The target is the antitoxin HicB from the Terrabacteria group: MNRSLTVTATRWSGGWELELDDDHHTQVTHLDRARQQVVDYLDTVDETTDHSSWEIDIVPEVDSLAQVRAAKETAARAKALQEEAATAWREAALALRAEGLSVSDTAAIMGISRGRVSQLTATG

The starting binder is a nanobody, numbered sequentially rather than by an antibody scheme: QLQLVESGGGLVQAGGSLRLSCTASGSFHLAGWFRQGPGKEREFVAVIFSKSGSTYYVDSVKGRFTISRDNAKNTLYLQMNSLKSEDTAVYYCAAKISRLDPPEYWGKGTRVTVSS

Folding the sequences together gives this model.
């Protein structure tokens, strides 16, 4: 397992100060360079370790961070529901076919095309 | 609540050197230099963290400028070497007392003019 590190990024007029701990700080002007700056800083402080494989989590202290997290959680739930719905459609089509209904009648009941019924009930 | 006073600006020929000082009325978590050239926006130059002494510079001054501090005097320095005409600006000192408490404090600036 790779080592991991959480780095707090605090905004100010010079860009972003990066705090690794009370004794170790660095900075970037733009956040997209923060991970690499932390790696370069650590490589300077401890030349015996290659830090490029470390999981470095840059946590910006911004007012809207909770709102960003909530949006990400909502997106993940939407993806999970889409996958669940796909499974439910397949199971419904298989159940109607197992009752002996034709592809055409199955499609009519489900409100989808005959081709879609064939896709949902295809093996593999 | 933190007062900053810059000094050391002046007129210098290209290729020359100049040392800026900034004296703070108290201790700081970090302090840095900014500059504003004629007709330009104020830009970051360098920062030093008081406790660790760690530094960071904008690319255009790396190798030419050195930021340092004397914590006993609450003083910040900028040694500027190999000066170029594009270094002409008003130089400002800025500082934060703590990481989590946001007010930045600013000096009034000191003018540096680099003649060719």
């Amino acid at each position: 397992m790779n080592r991991s590190l959480t780095v707090t990024a605090t905004r100010w007029s010079g860009g972003w100060e990066l705090e690794l701990d009370d004794d170790h700080h660095t900075q970037v002007t733009h956040l997209d360079r923060a991970r690499q700056q932390v790696v370069d800083y650590l490589d300077t402080v401890d030349e015996t370790t290659d830090h490029s494989s470390w999981e470095i989590d840059i946590v910006p202290e911004v007012d809207s961070l909770a709102q960003v997290r909530a949006a990400k959680e909502t997106a993940a739930r939407a993806k999970a529901l889409q996958e669940e719905a796909a499974t439910a459609w397949r199971e419904a089509a298989l159940a109607l076919r197992a009752e002996g209904l034709s592809v055409s009648d199955t499609a009519a009941i489900m409100g989808i095309s005959r081709g879609r019924v064939s896709q949902l009930t295809a093996t593999g | 609540q933190l007062q900053l006073v810059e000094s050391g600006g002046g007129l210098v020929q290209a290729g020359g050197s100049l040392r800026l000082s900034c004296t703070a009325s108290g201790s700081f978590h970090l302090a840095g230099w900014f500059r504003q050239g004629p007709g330009k926006e104020r830009e970051f130059v360098a920062v030093i963290f008081s406790k660790s002494g760690s530094t960071y510079y904008v690319d255009s001054v790396k190798g030419r400028f050195t930021i340092s501090r004397d914590n006993a005097k609450n003083t910040l320095y900028l040694q500027m070497n190999s000066l170029k005409s594009e270094d002409t600006a008003v130089y400002y000192c800025a500082a934060k007392i703590s990481r989590l408490d946001p007010p930045e404090y600013w000096g009034k600036g000191t003018r540096v003019t680099v003649s060719s």

All structures and outcomes described here are computational predictions, not measurements.

The first mutant, S52D+S54N, is predicted to bind more tightly and becomes the baseline. Where binder Ser52 only grazes target Asp23, Asp52 rests against it and hydrogen-bonds to target His25. Binder Asn54 keeps the serine's bond to the His25 backbone and also reaches target Tyr41. Either edit could supply the gain.

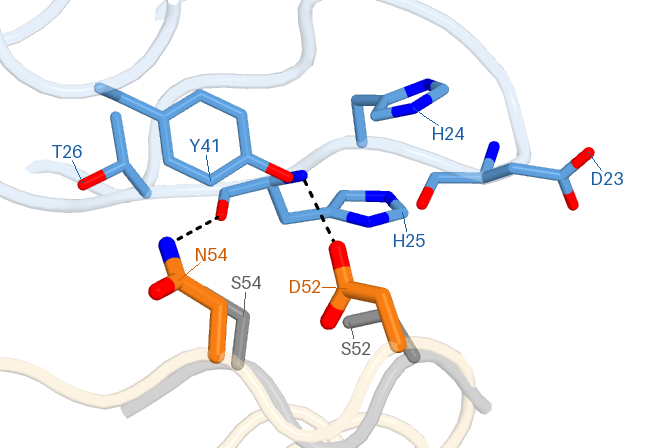
S52D+S54N near target Asp23, His25 and Tyr41, with old side chains gray, new ones orange and target residues blue. The close-ups each come from a single predicted structure, whose polar contacts are dashed; the text follows the consensus of the predictions, so the two can differ.

With R99M, predicted affinity falls. Methionine still lies against target Glu17 and Glu19 but cannot form the arginine's salt bridges to Glu19 and Glu61, and binder Asp52 loses its bonds to target His25. The acidic patch appears to want a positive partner, and Arg99 stays.

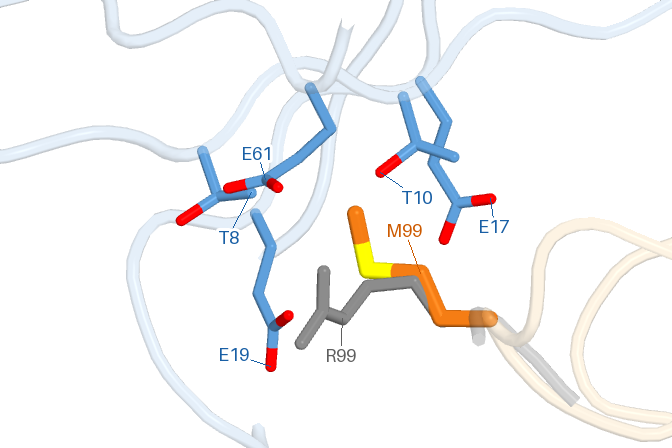
R99M beside target Glu17, Glu19 and Glu61.

The charge reversal R99E is expected to hurt. The glutamate hydrogen-bonds to target His25, but the salt bridges give way to likely repulsion from target Glu17, Glu19 and Asp22.

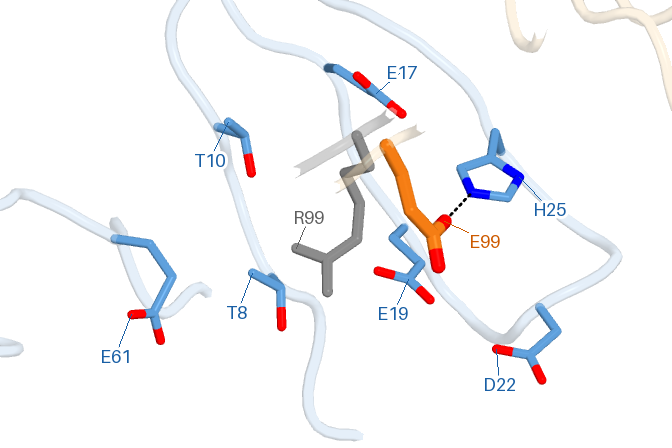
R99E among target Glu17, Glu19, Asp22 and His25.

L100T leaves predicted affinity about the same and is not kept. Binder Leu100 only brushes target Glu61, and threonine makes no lasting contact, so there seems little to lose.

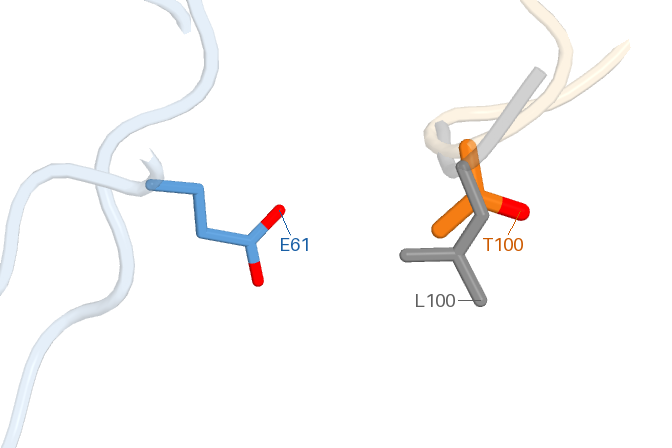
L100T with target Glu61.

F49W raises predicted affinity and joins the baseline. Like phenylalanine, tryptophan lies against target Glu17, His25 and Thr26, but its indole NH also donates a hydrogen bond to Glu17. That bond plausibly explains the gain, though nearby contacts shift too, with binder Lys51 gaining a salt bridge to target Asp22.

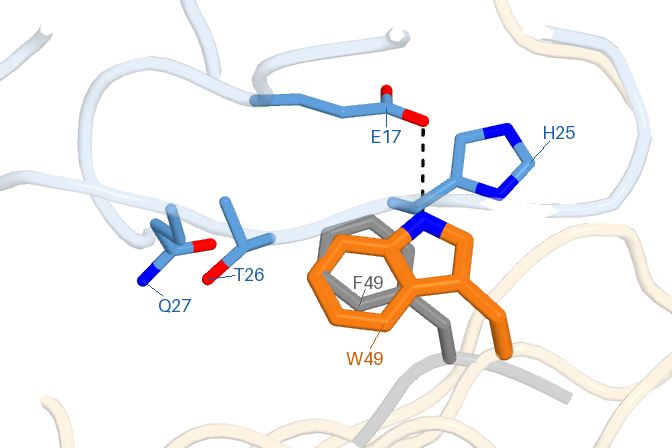
F49W against target Glu17, His25, Thr26 and Gln27.

W49F+N54Y is predicted to bind far more weakly. Binder position 49 loses its bond to target Glu17, while Tyr54 trades the asparagine's bonds to target Asp23 and Tyr41 for others to Thr26 and Gln37. The fall seems larger than undoing F49W would explain, suggesting that the bulky tyrosine contributes.

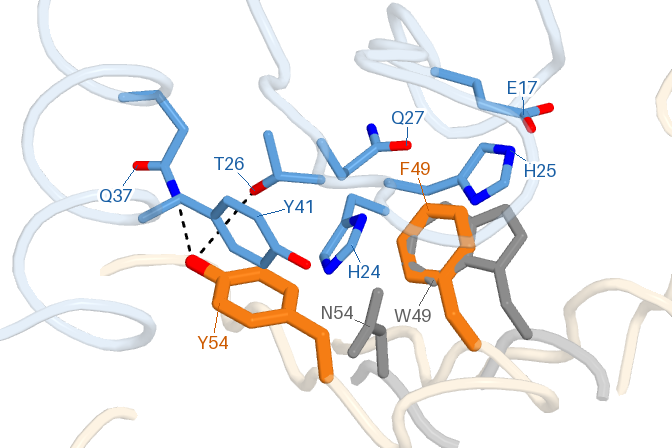
W49F+N54Y near target Glu17, Thr26, Gln37 and Tyr41.

For L30M+K51H+N54Y+R99L, predicted affinity drops steeply. The mutant cannot be placed reliably on the target, so its contacts are unknown. Removing binder Lys51 and Arg99, which pair with target Asp22, Asp23 and Glu19, is a plausible cause, but no edit is isolated.

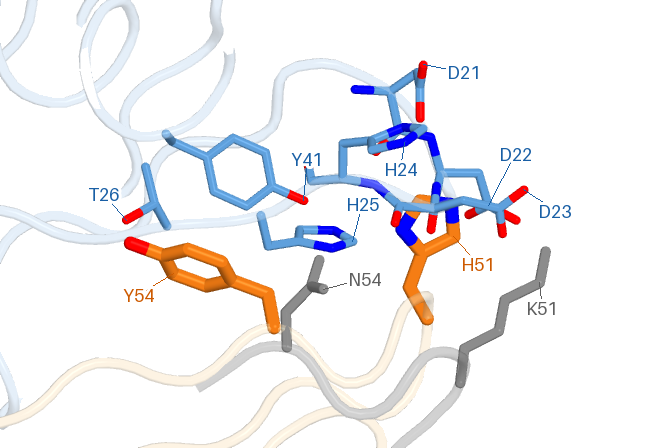
N54Y and K51H, laid onto the earlier design's pose, near target Asp22, Asp23 and Tyr41.

H29L+D52R+Y56S+R99H is expected to hurt greatly, and no trustworthy pose emerges. In the baseline, binder His29 bonds to target Glu17, Asp52 touches target Asp23, Tyr56 covers target Gln27 and Arg99 pairs with target Glu19. The damage could come from any of these sites.

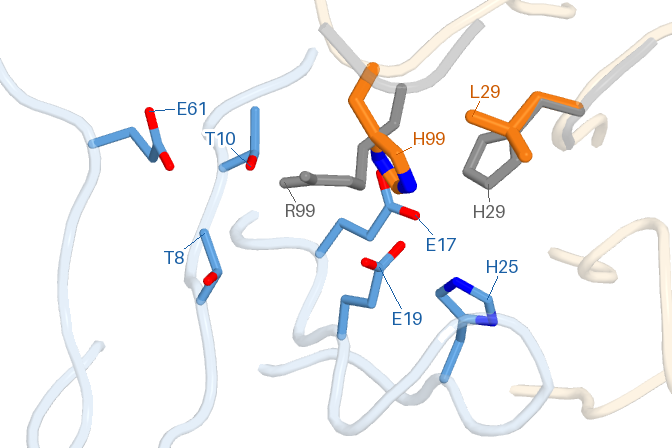
R99H and H29L, laid onto the earlier design's pose, near target Glu17, Glu19 and His25.

With I97V+R99M+L100R+P103R, predicted affinity rises, and all four edits enter the baseline. Binder Met99 lies across target Thr8, Thr10, Glu17 and Glu19, while Arg100, replacing an unengaged leucine, forms salt bridges to target Glu19 and Glu61. Binder positions 97 and 103 make no stable contact before or after. Since R99M alone is unfavorable, Arg100 probably compensates by taking over the charge pairing.

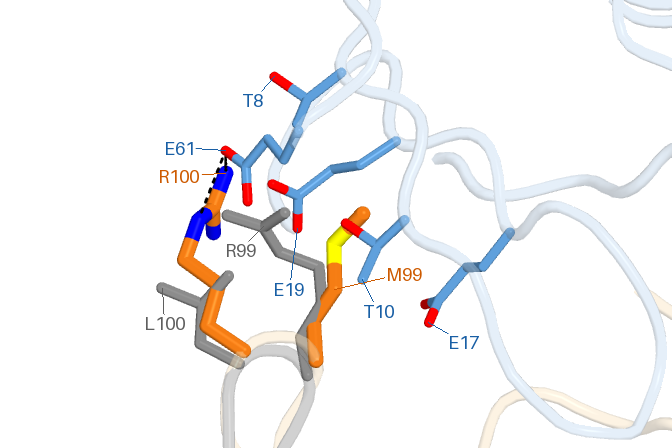
R99M and L100R beside target Thr8, Thr10, Glu19 and Glu61.

W49F+S50D+D52N+M99R is predicted to bind more weakly. Binder Arg99 forms salt bridges to target Glu17, Glu19 and Glu61, but Arg100 loses its own to Glu19, so the arginines may compete. Binder Phe49 also lacks the bond to Glu17, Asn52 gives up the bonds to target His24 and His25, and Asp50 stays unengaged.

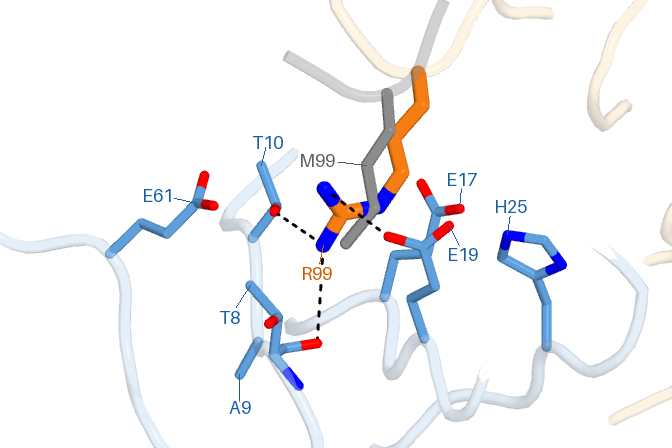
M99R among target Thr10, Glu17, Glu19 and Glu61.

L30F+W49F+M99R+R100T lowers predicted affinity. The salt bridges to target Glu19 and Glu61 pass back from binder position 100 to 99, and Phe30 touches target Trp12 and Glu17 as leucine does. The cost may lie in losing the tryptophan's hydrogen bond and the methionine's contact with target Thr8 and Thr10.

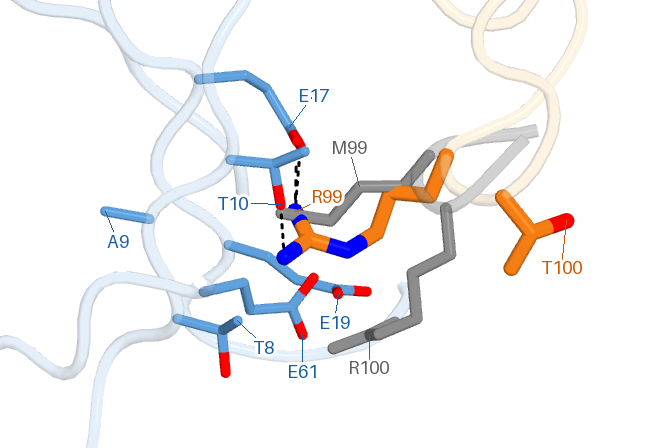
M99R and R100T near target Thr8, Thr10, Glu19 and Glu61.

W49L+Y56N is predicted to bind much more weakly. Binder Leu49 retains contact with target His25 and Thr26 but loses Glu17 and Gln27. Binder Asn56 scarcely reaches target Gln27, whereas tyrosine covers both it and Gln37. Together, the smaller side chains probably leave too much of this surface uncovered.

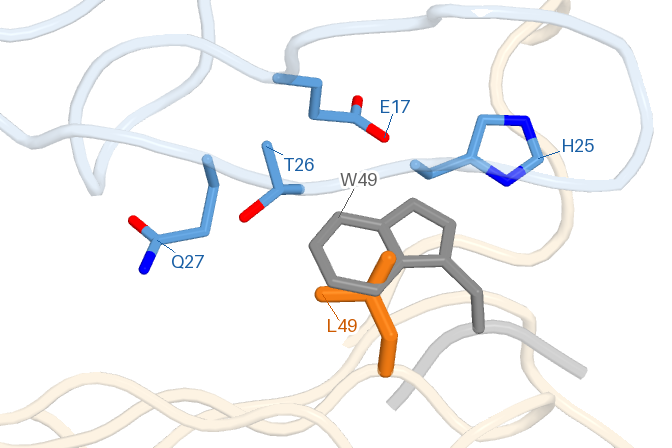
W49L with target Glu17, His25, Thr26 and Gln27.

With H29S+E104Q, predicted affinity falls sharply, and the binding mode becomes uncertain. In the baseline, binder His29 bonds to target Glu17, while binder Glu104 rests on target Trp12 and bonds to the backbone and side chain of Ser13. At least one of these binder residues appears important.

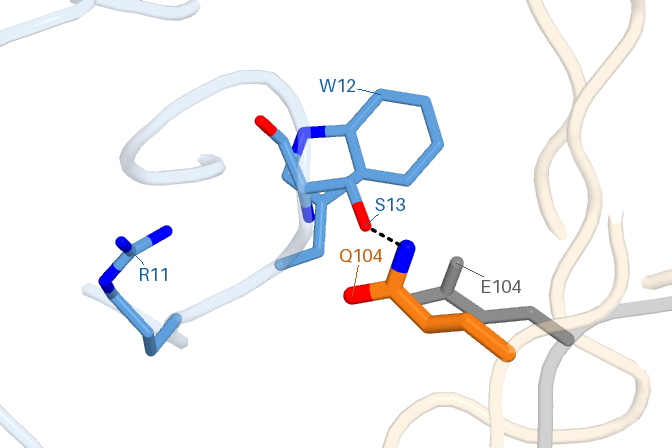
E104Q beside target Arg11, Trp12 and Ser13.

W49F on its own is expected to hurt. Phenylalanine touches the same target residues as tryptophan but cannot hydrogen-bond to Glu17, and binder Asp52 loses its hold on the target backbone. This supports a role for the indole beyond covering surface.

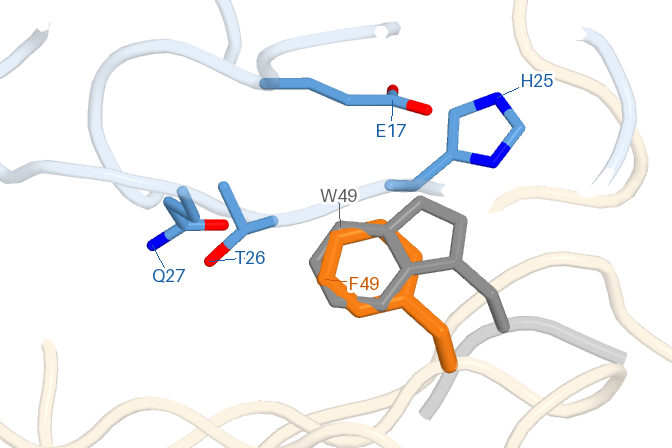
W49F against target Glu17, His25, Thr26 and Gln27.

L30K is predicted to weaken binding. Lysine keeps the leucine's contacts with target Trp12 and Glu17 and even adds a salt bridge to Glu17, while binder Met99 slips off target Thr8. The contacts do not readily explain the result; partly burying a charge may cost more than the bridge returns.

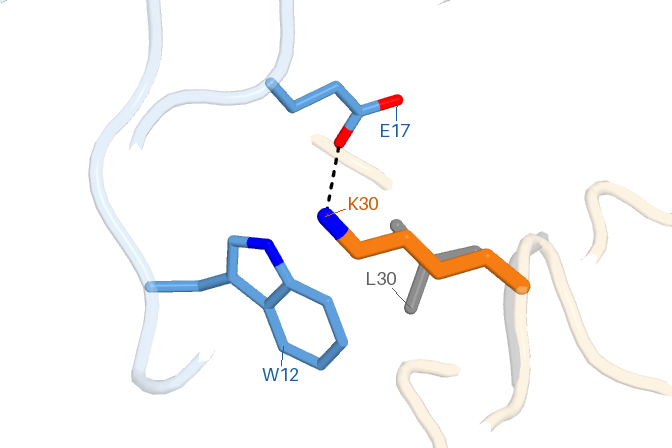
L30K beside target Trp12 and Glu17.

For W49Y+D52N+Y56S+R100Y, predicted affinity falls. Binder Tyr49 preserves the bond to target Glu17, but Tyr100 offers a hydrogen bond to target Glu19 in place of the arginine's salt bridges. Binder Ser56 loses target Gln37, and Asn52 loses the target's His24 backbone. The new hydrogen bonds apparently do not offset these losses.

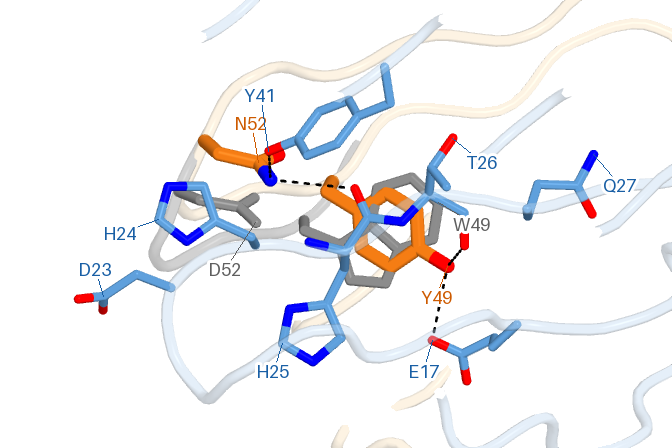
W49Y and D52N near target Glu17, His24, His25 and Tyr41.

D52Y+Y56Q is expected to hurt. Binder Tyr52 only skims target Asp23 and Tyr41, abandoning the aspartate's bonds to His24 and His25. Binder Gln56 gains bonds to target Thr26 and Gln27 but no longer reaches Gln37. Either edit may be responsible.

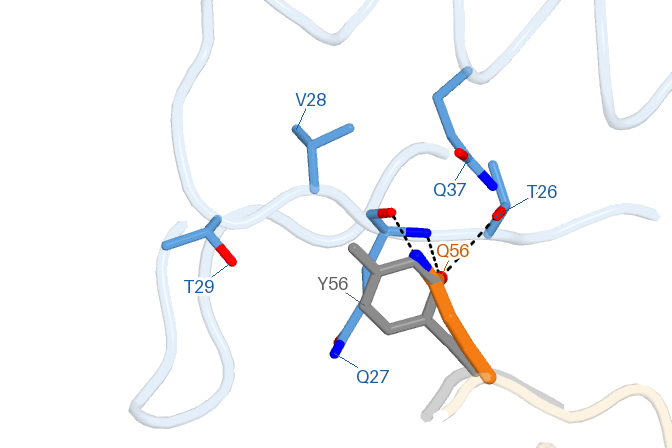
Y56Q near target Thr26, Gln27 and Gln37.

N54D makes little difference to predicted affinity and is not adopted. Aspartate keeps the bond to the target's His25 backbone and adds one to Tyr41. Losses elsewhere, including the bridge from binder Arg100 to target Glu19, may cancel that gain.

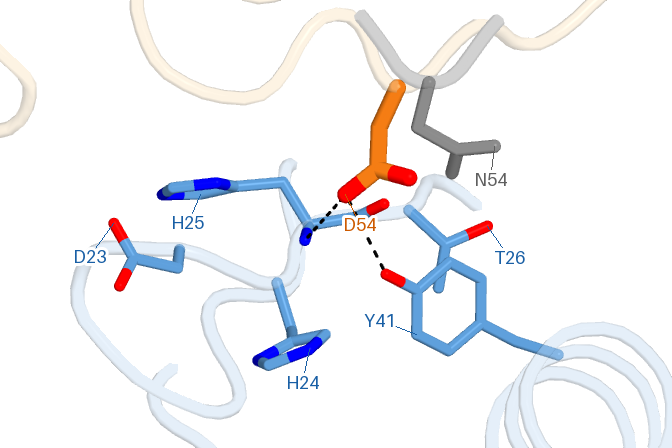
N54D beside target His25 and Tyr41.

The best design carries F49W+S52D+S54N+I97V+R99M+L100R+P103R. It is predicted to bind far more tightly than the starting nanobody, with moderate confidence in the modelled interface.

Its sequence is: QLQLVESGGGLVQAGGSLRLSCTASGSFHLAGWFRQGPGKEREFVAVIWSKDGNTYYVDSVKGRFTISRDNAKNTLYLQMNSLKSEDTAVYYCAAKVSMRDPREYWGKGTRVTVSS

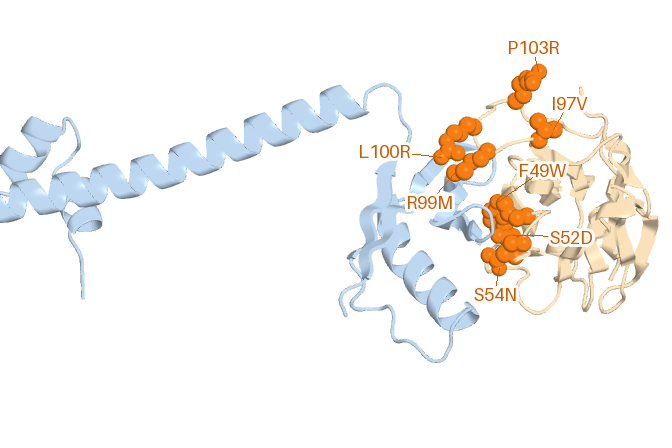
The final complex, with the target pale blue, the binder pale orange and side chains that differ from the start as orange spheres.

Against this target, the predictions favor a binder that combines aromatic cover of the strands with well-placed charge. Binder position 49 has the clearest preference: tryptophan, which spans target His25 to Gln27 and donates a hydrogen bond to Glu17. Target Glu19 and Glu61 call for an arginine at binder position 99 or 100, and the best combination seen has Met99 beside Arg100. Along target Asp23 to His25, short polar side chains are favored, with aspartate at binder position 52 and asparagine or aspartate at 54.

The predictions also favor keeping binder Leu30 against target Trp12. Binder His29, Tyr56 and Glu104 appear worth retaining, though that evidence comes from combined edits. Binder Phe34, Phe44, Val47 and Trp106 surround target Trp12 to Gly14 but remain untested. The changes to avoid are an acid at binder position 99, loss of the arginine facing the glutamates, lysine at 30 and, less certainly, bulky residues at 52 or 54 and small ones at 49 or 56. An added salt bridge or hydrogen bond does not by itself ensure higher predicted affinity.